The target is a DUF968 domain-containing protein from Pseudovibrio, and the sequence used here may be just one domain of it. The binding site is largely helical, with a nonpolar patch bordered by arginines and a few loop residues.

Target sequence: MTFHQTDYSACMEAPRKDKKYLKWLHELPCVVTGREGEGVQAAHLRSGNLDYGKPQSGGQQKPDDYWCLPLWHEEHSKQHDMNEDAYWESQGIDPHALCCALRMVHPNTDRARVVIRRAREGRRK

Starting nanobody (VHH): EVQLQASGGGLVQPGGSLRLSCAASGITSSDVFMSWYRQAPGKQREVVATIIDVDEIKYQDSVEGRFTISRDMAKNTVYLQMNSLKPEDTAVYFCNALELGSRITGYWGQGTQVTVSS

Modelled complex:
Amino acid sequence: MTFHQTDYSACMEAPRKDKKYLKWLHELPCVVTGREGEGVQAAHLRSGNLDYGKPQSGGQQKPDDYWCLPLWHEEHSKQHDMNEDAYWESQGIDPHALCCALRMVHPNTDRARVVIRRAREGRRK
Amino acid sequence: EVQLQASGGGLVQPGGSLRLSCAASGITSSDVFMSWYRQAPGKQREVVATIIDVDEIKYQDSVEGRFTISRDMAKNTVYLQMNSLKPEDTAVYFCNALELGSRITGYWGQGTQVTVSS
């Protein structure tokens, strides 16, 4: 394999797909409401945070499946319908940090439930 | 205030070793996930190693078997022992803390440069 110095900026990794990870997220409570069951969806983040290595995704560009959070369908619609950064700010949740925390504990569902509870119990006042 | 101080970078030859340290202060929660990330020129920052507790550690595939993350709870310090270094390990390395106290909050240290070159 030949290394070509002029191609550094052209080297883009394809988004990682992981359907097992997404199915696992459906087993978790919504990170905002705590609701569980068939209404929980895997909500991809579009907003970027380069500190975690996530670039901003355009409307037609899907990020890695690891940049997903479990959201109840109503919350998922709200996240889509408004500025995404504003949505997560209003919930008091750092969505990129939470994605990282969930990836770190996967596939331990009990531990993920603790992570989600802590995120939801962030200072409300 | 949470502060993370990363150190231990340097220039080494291929096959060499380095040990990175990240001293944390101001963390008030006992539930903290500590990680090392790295960022090579022109690439996105990526997670390298994570330690959740004494027996829950994860590594990026490309470093598993060569890097070891560990934590000294008394010193509130996380380490990354890097052995069998390769040129592709060249990057700025950053430590990160995810504190699960009052909410999940991420904190970053400043980077430390690791250069692997003949």

Residues are numbered sequentially along each chain, not by an antibody scheme. All structures and binding outcomes here are computed, and none is measured.

At the start, the binder's F33, T50, I52 and L98 gather around the target's M104. The binder's D53 and E56 pair with target R111, and its D31 with target R118. Each mutant is made from, and compared with, the best design so far, called the reference.

## Mutant 1: F33T

The F33T variant is predicted to bind worse than the starting design. In CDR1, the binder's F33 spreads its ring across the target's A101, M104, V105 and V115. Threonine reaches only M104, probably leaving much of this nonpolar patch uncovered. F33 stays.

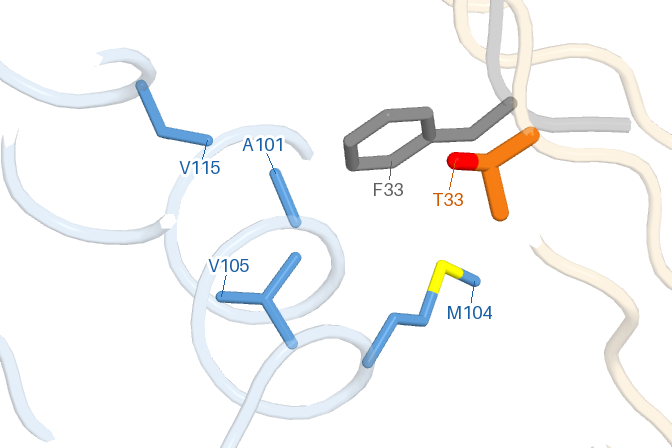
F33T beside target A101, M104, V105 and V115, with the old side chain in gray, the new one in orange and target residues in blue. Dashes in these pictures mark polar contacts in a single prediction; the text counts only contacts that most of the models share.

## Mutant 2: S102R

With S102R, the modelled binder associates more readily than the reference. This CDR3 position makes a backbone-to-backbone hydrogen bond with target G122 both before and after, while binder L98 loses touch with target M104. These contacts do not explain the gain. S102R joins the reference.

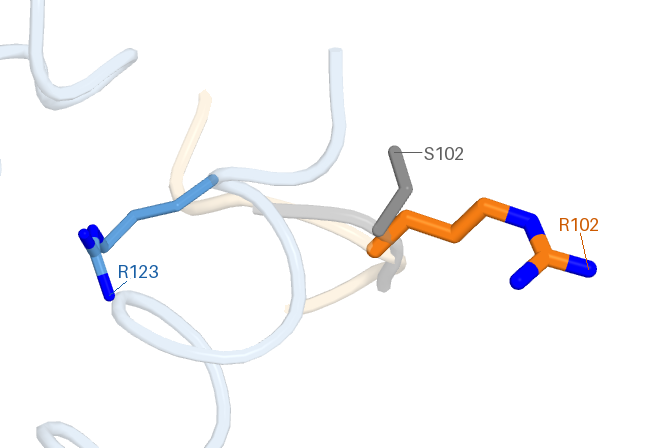
S102R near target R123.

## Mutant 3: L100K

L100K is expected to bind far more weakly than the reference. The backbone of binder L100, in CDR3, hydrogen-bonds to target R118, whereas lysine only grazes that residue. The salt bridge from binder D31 to R118 also disappears. A positive charge beside an arginine plausibly unsettles this edge of the interface, and the leucine is kept.

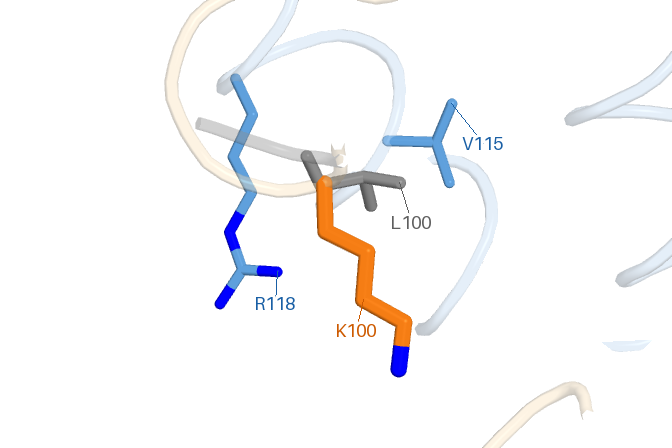
L100K with target V115 and R118.

## Mutant 4: G106A

G106A pushes predicted binding sharply downward. The binder's G106, in CDR3, only brushes target Y52, while alanine presses against Y52 and A97. The pose shifts, and binder L98 trades its contact with Y52 for one with M104. There may be too little room here for even a methyl group, so glycine remains.

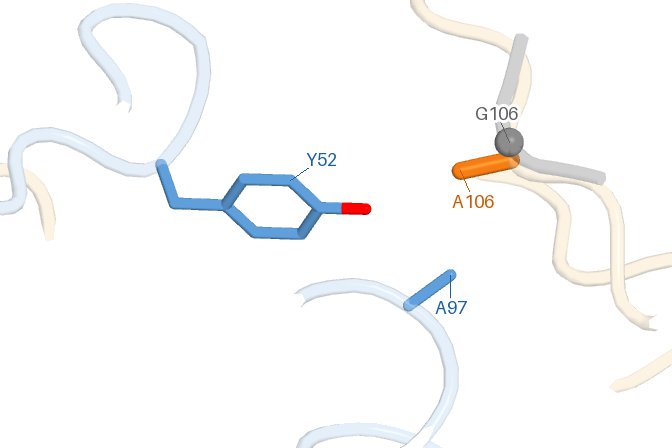
G106A with target Y52 and A97.

## Mutant 5: T50I

For modelled binding, T50I is very harmful. Both side chains at this CDR2 position rest against target M104, but with isoleucine the pose shifts. Binder K58 loses its hydrogen bond to the backbone of target R103, and binder L98 leaves target Y52. The larger residue seems to crowd the interface despite its nonpolar character, and it is dropped.

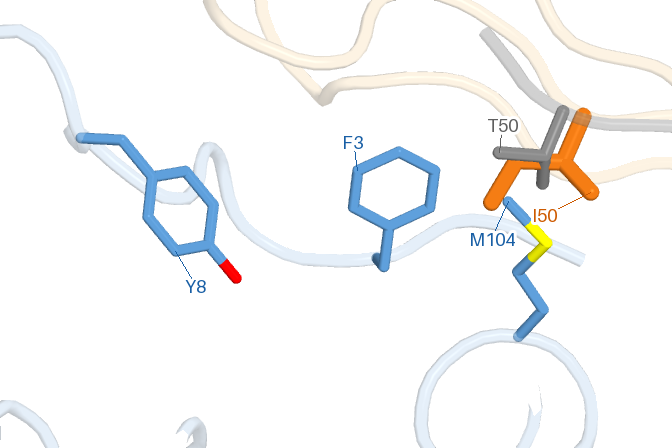
T50I with target F3, Y8 and M104.

## Mutant 6: D31G and E56L

The variant carrying D31G and E56L has a much poorer predicted interface than the reference. Binder D31 gives up its salt bridge to target R118, and glycine makes no lasting contact. At binder position 56, in CDR2, leucine lies against target R111 but cannot pair with its charge. The pose also shifts. Losing charge pairing is a likely cause, though the two changes cannot be separated. Neither is kept.

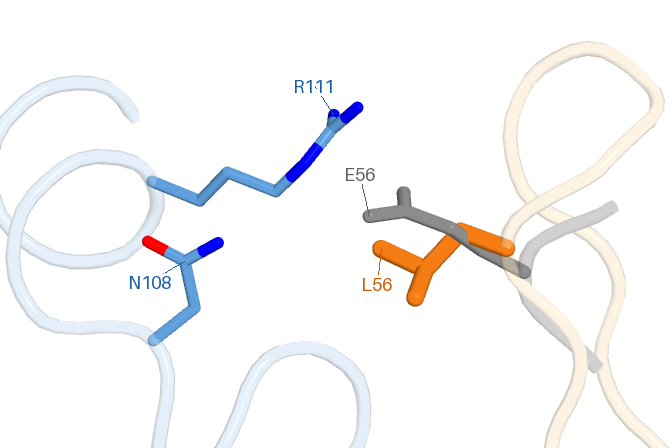
E56L with target N108 and R111.

## Mutant 7: I51F

With I51F, the binder is predicted to associate less readily than the reference. Binder I51, in CDR2, is in marginal contact with target M104, and phenylalanine has no stable partner on the target. The effect may be indirect: the ring could nudge its loop, as binder K58 again loses its bond to the backbone of target R103. I51 stays.

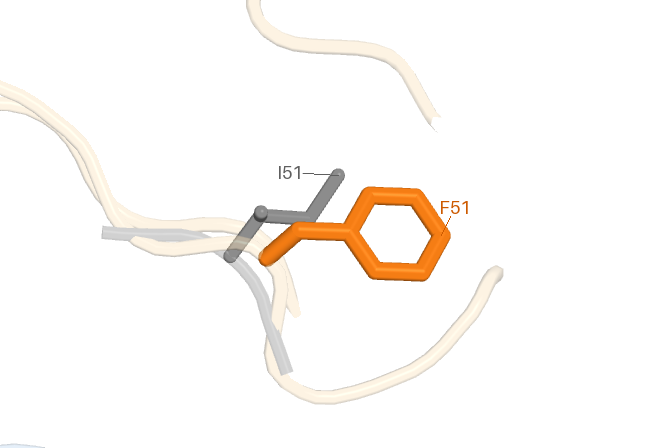
Close-up of I51F, with no target residue near enough to be drawn.

## Mutant 8: L100T and G106P

L100T with G106P is computed to bind far more weakly than the reference. Like lysine, threonine at binder position 100 loses the backbone hydrogen bond to target R118. Proline at 106 meets target A97, and binder L98 slips off target Y52, as it does with alanine there. Either change could be responsible, and both are discarded.

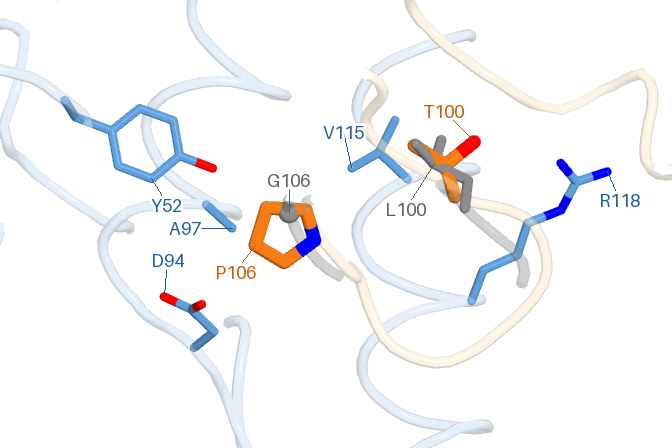
G106P and L100T with target Y52, D94, A97, V115 and R118.

## Mutant 9: S35Y and R102T

Together, S35Y and R102T drive predicted binding steeply down. Binder S35, in CDR1, only skims target M104, while tyrosine hydrogen-bonds to the backbone of target C100. Threonine at 102 preserves the backbone bond to target G122, but binder I52 loses target V105. Tyrosine's bulk may outweigh its new bond, although neither change is tested alone. The reference stands.

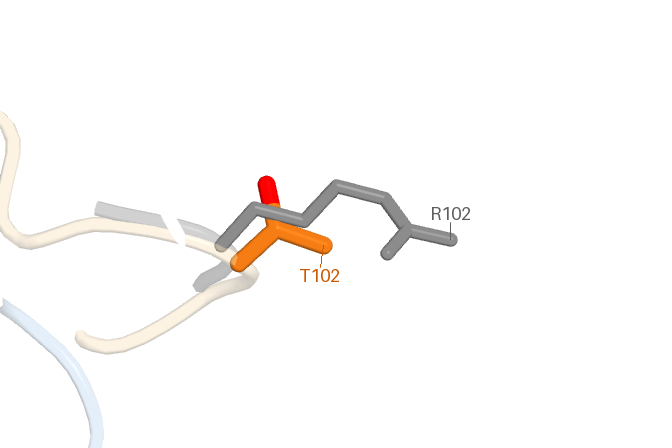
Close-up of R102T, with no target residue within drawing range.

## Mutant 10: T50S

T50S is beneficial for predicted binding. Serine still touches target M104, and binder K58 now settles against that methionine too. Set beside T50I, this suggests a tight space in which removing a methyl group lets the neighbors fit better. The reference now carries T50S and S102R.

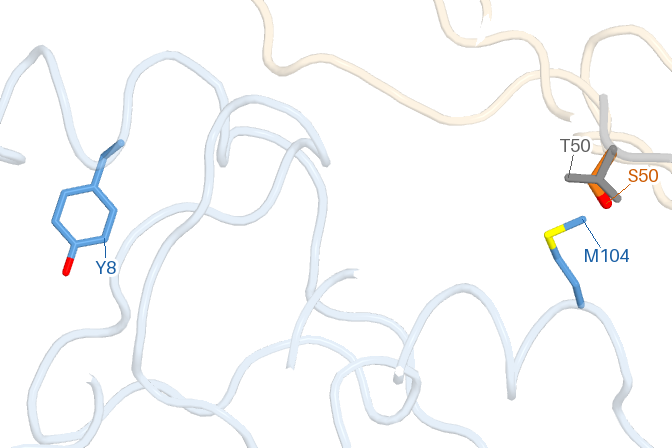
T50S with target Y8 and M104.

## Mutant 11: R102S

The R102S variant is expected to bind about as well as the reference. Binder R102 lies against target K125, a contact that also brings like charges together. Serine gives up both the contact and the repulsion, which may offset each other, and retains the backbone bond to target G122. The arginine's earlier advantage is not apparent alongside S50, but the reference keeps R102.

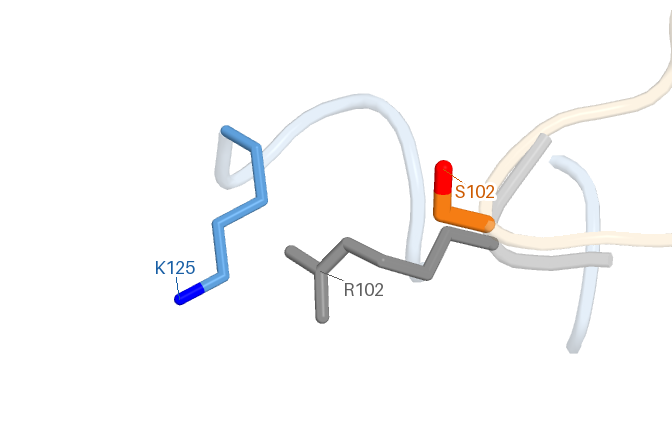
R102S near target K125.

## Mutant 12: S50I and L98F

With S50I and L98F, the modelled binder associates much less readily than the reference. Isoleucine at 50 still meets target M104. In CDR3, binder L98 touches target Y52, C100 and A101, and phenylalanine exchanges A101 for A97 and M104. The pose shifts, separating binder I52 from M104 and breaking the bond from binder R102 to target G122. Isoleucine at 50 already fares badly alone, so the cost of L98F is unclear. Both are dropped.

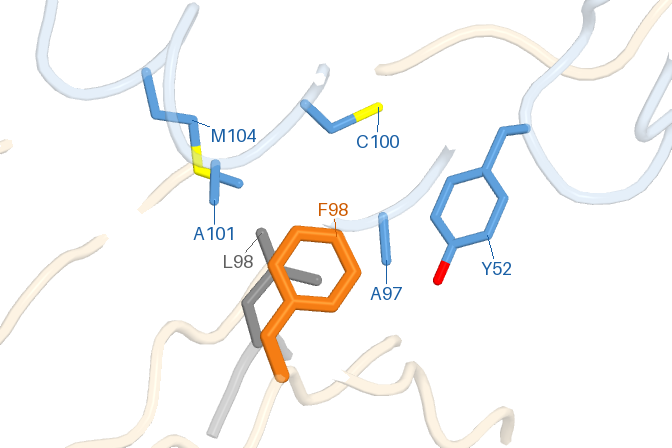
L98F with target Y52, A97, C100, A101 and M104.

## Mutant 13: E56D

E56D is predicted to bind about as strongly as the reference. The binder's shorter aspartate still forms the salt bridge with target R111, suggesting that charge matters more than reach here. E56 remains in the reference.

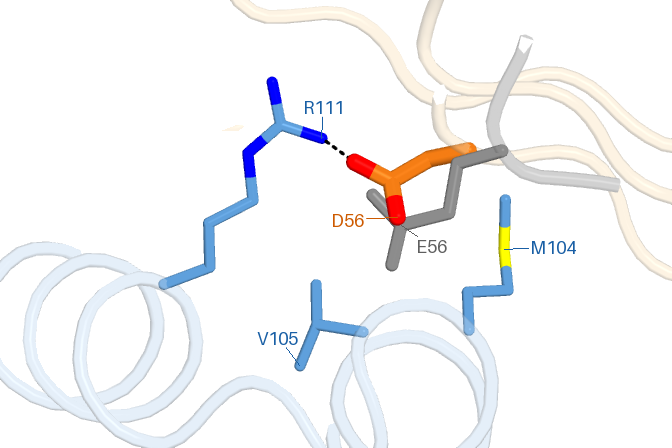
E56D with target M104, V105 and R111.

## Mutant 14: S35D

S35D sends computed binding far downward. In place of serine's light touch on target M104, the binder's aspartate forms a salt bridge with target R111, but in a different pose. The original arrangement probably cannot accommodate a charge so close to the nonpolar patch. S35 is kept.

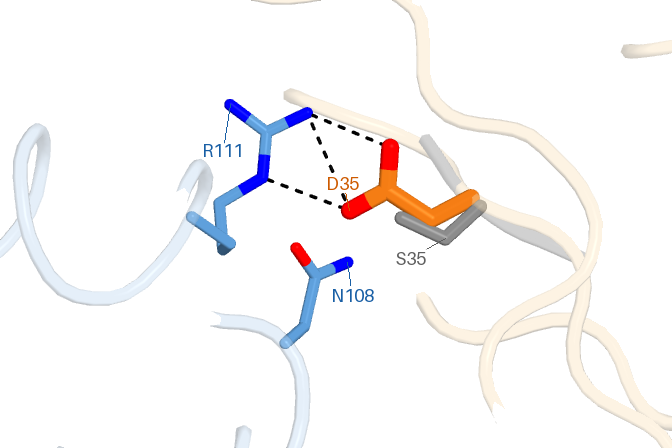
S35D with target N108 and R111, with the old binder laid onto the new pose.

## Mutant 15: R102S and R103G

The pairing of R102S and R103G benefits predicted binding. Binder R103, in CDR3, hydrogen-bonds to the backbones of target G92 and G122, whereas glycine makes a backbone-to-backbone bond with target R118. Binder I104 gains contact with R118 and leaves V115, and S102 now only grazes target R118, E121 and G122. Glycine's flexibility may let the loop resettle. Since R102S alone makes little difference, R103G is the likelier source, though it is never tested by itself. Both changes are kept.

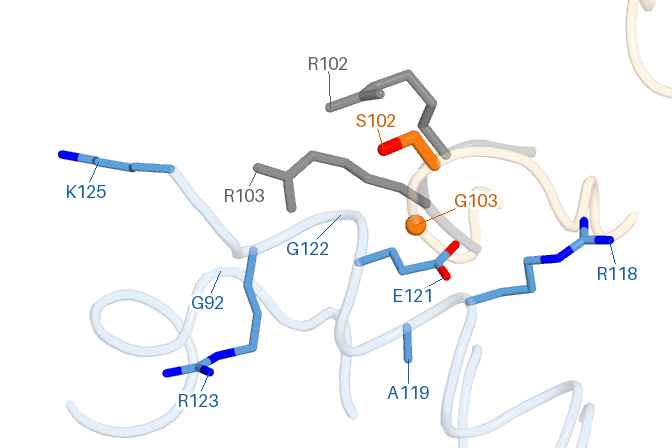
R103G and R102S with target G92, R118, A119, E121, G122, R123 and K125.

## What the target wants

Mutant 15 is the best design overall, with a confidently modelled interface and far better predicted binding than the start. With position 102 back to serine, it differs from the start only by T50S and R103G.

Final sequence: EVQLQASGGGLVQPGGSLRLSCAASGITSSDVFMSWYRQAPGKQREVVASIIDVDEIKYQDSVEGRFTISRDMAKNTVYLQMNSLKPEDTAVYFCNALELGSGITGYWGQGTQVTVSS

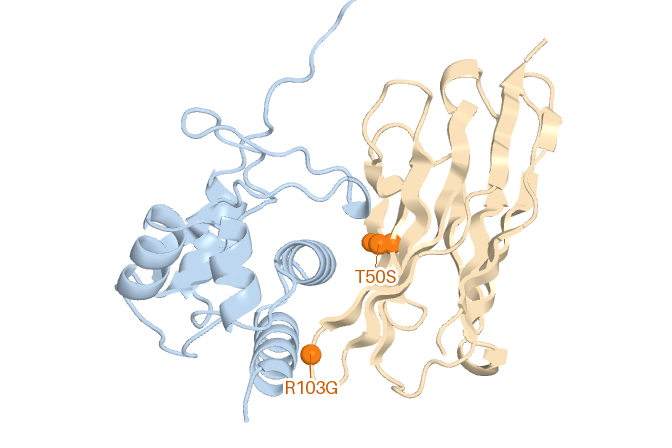
The whole final complex, with the target in pale blue, the binder in pale orange and the side chains that differ from the start as orange spheres.

The predictions favor nonpolar cover for the target's helical patch. The binder's aromatic F33 spans A101, M104, V105 and V115, supported by aliphatic I52, L98, L100 and I104. Binder framework residues Y37, R45 and W108 extend the interface over target D51 and Y52.

At the edges, the models favor acidic binder residues at 53 and 56 facing target R111, with either aspartate or glutamate serving at 56. Target R118 is held through the backbones of binder L100 and G103.

Elsewhere on the binder, the predictions favor small residues: serine at 35 and 50, and glycine at 106. They argue against added bulk at 50, 51 or 106, shrinking F33 to threonine, and placing an acid at 35 or a lysine at 100.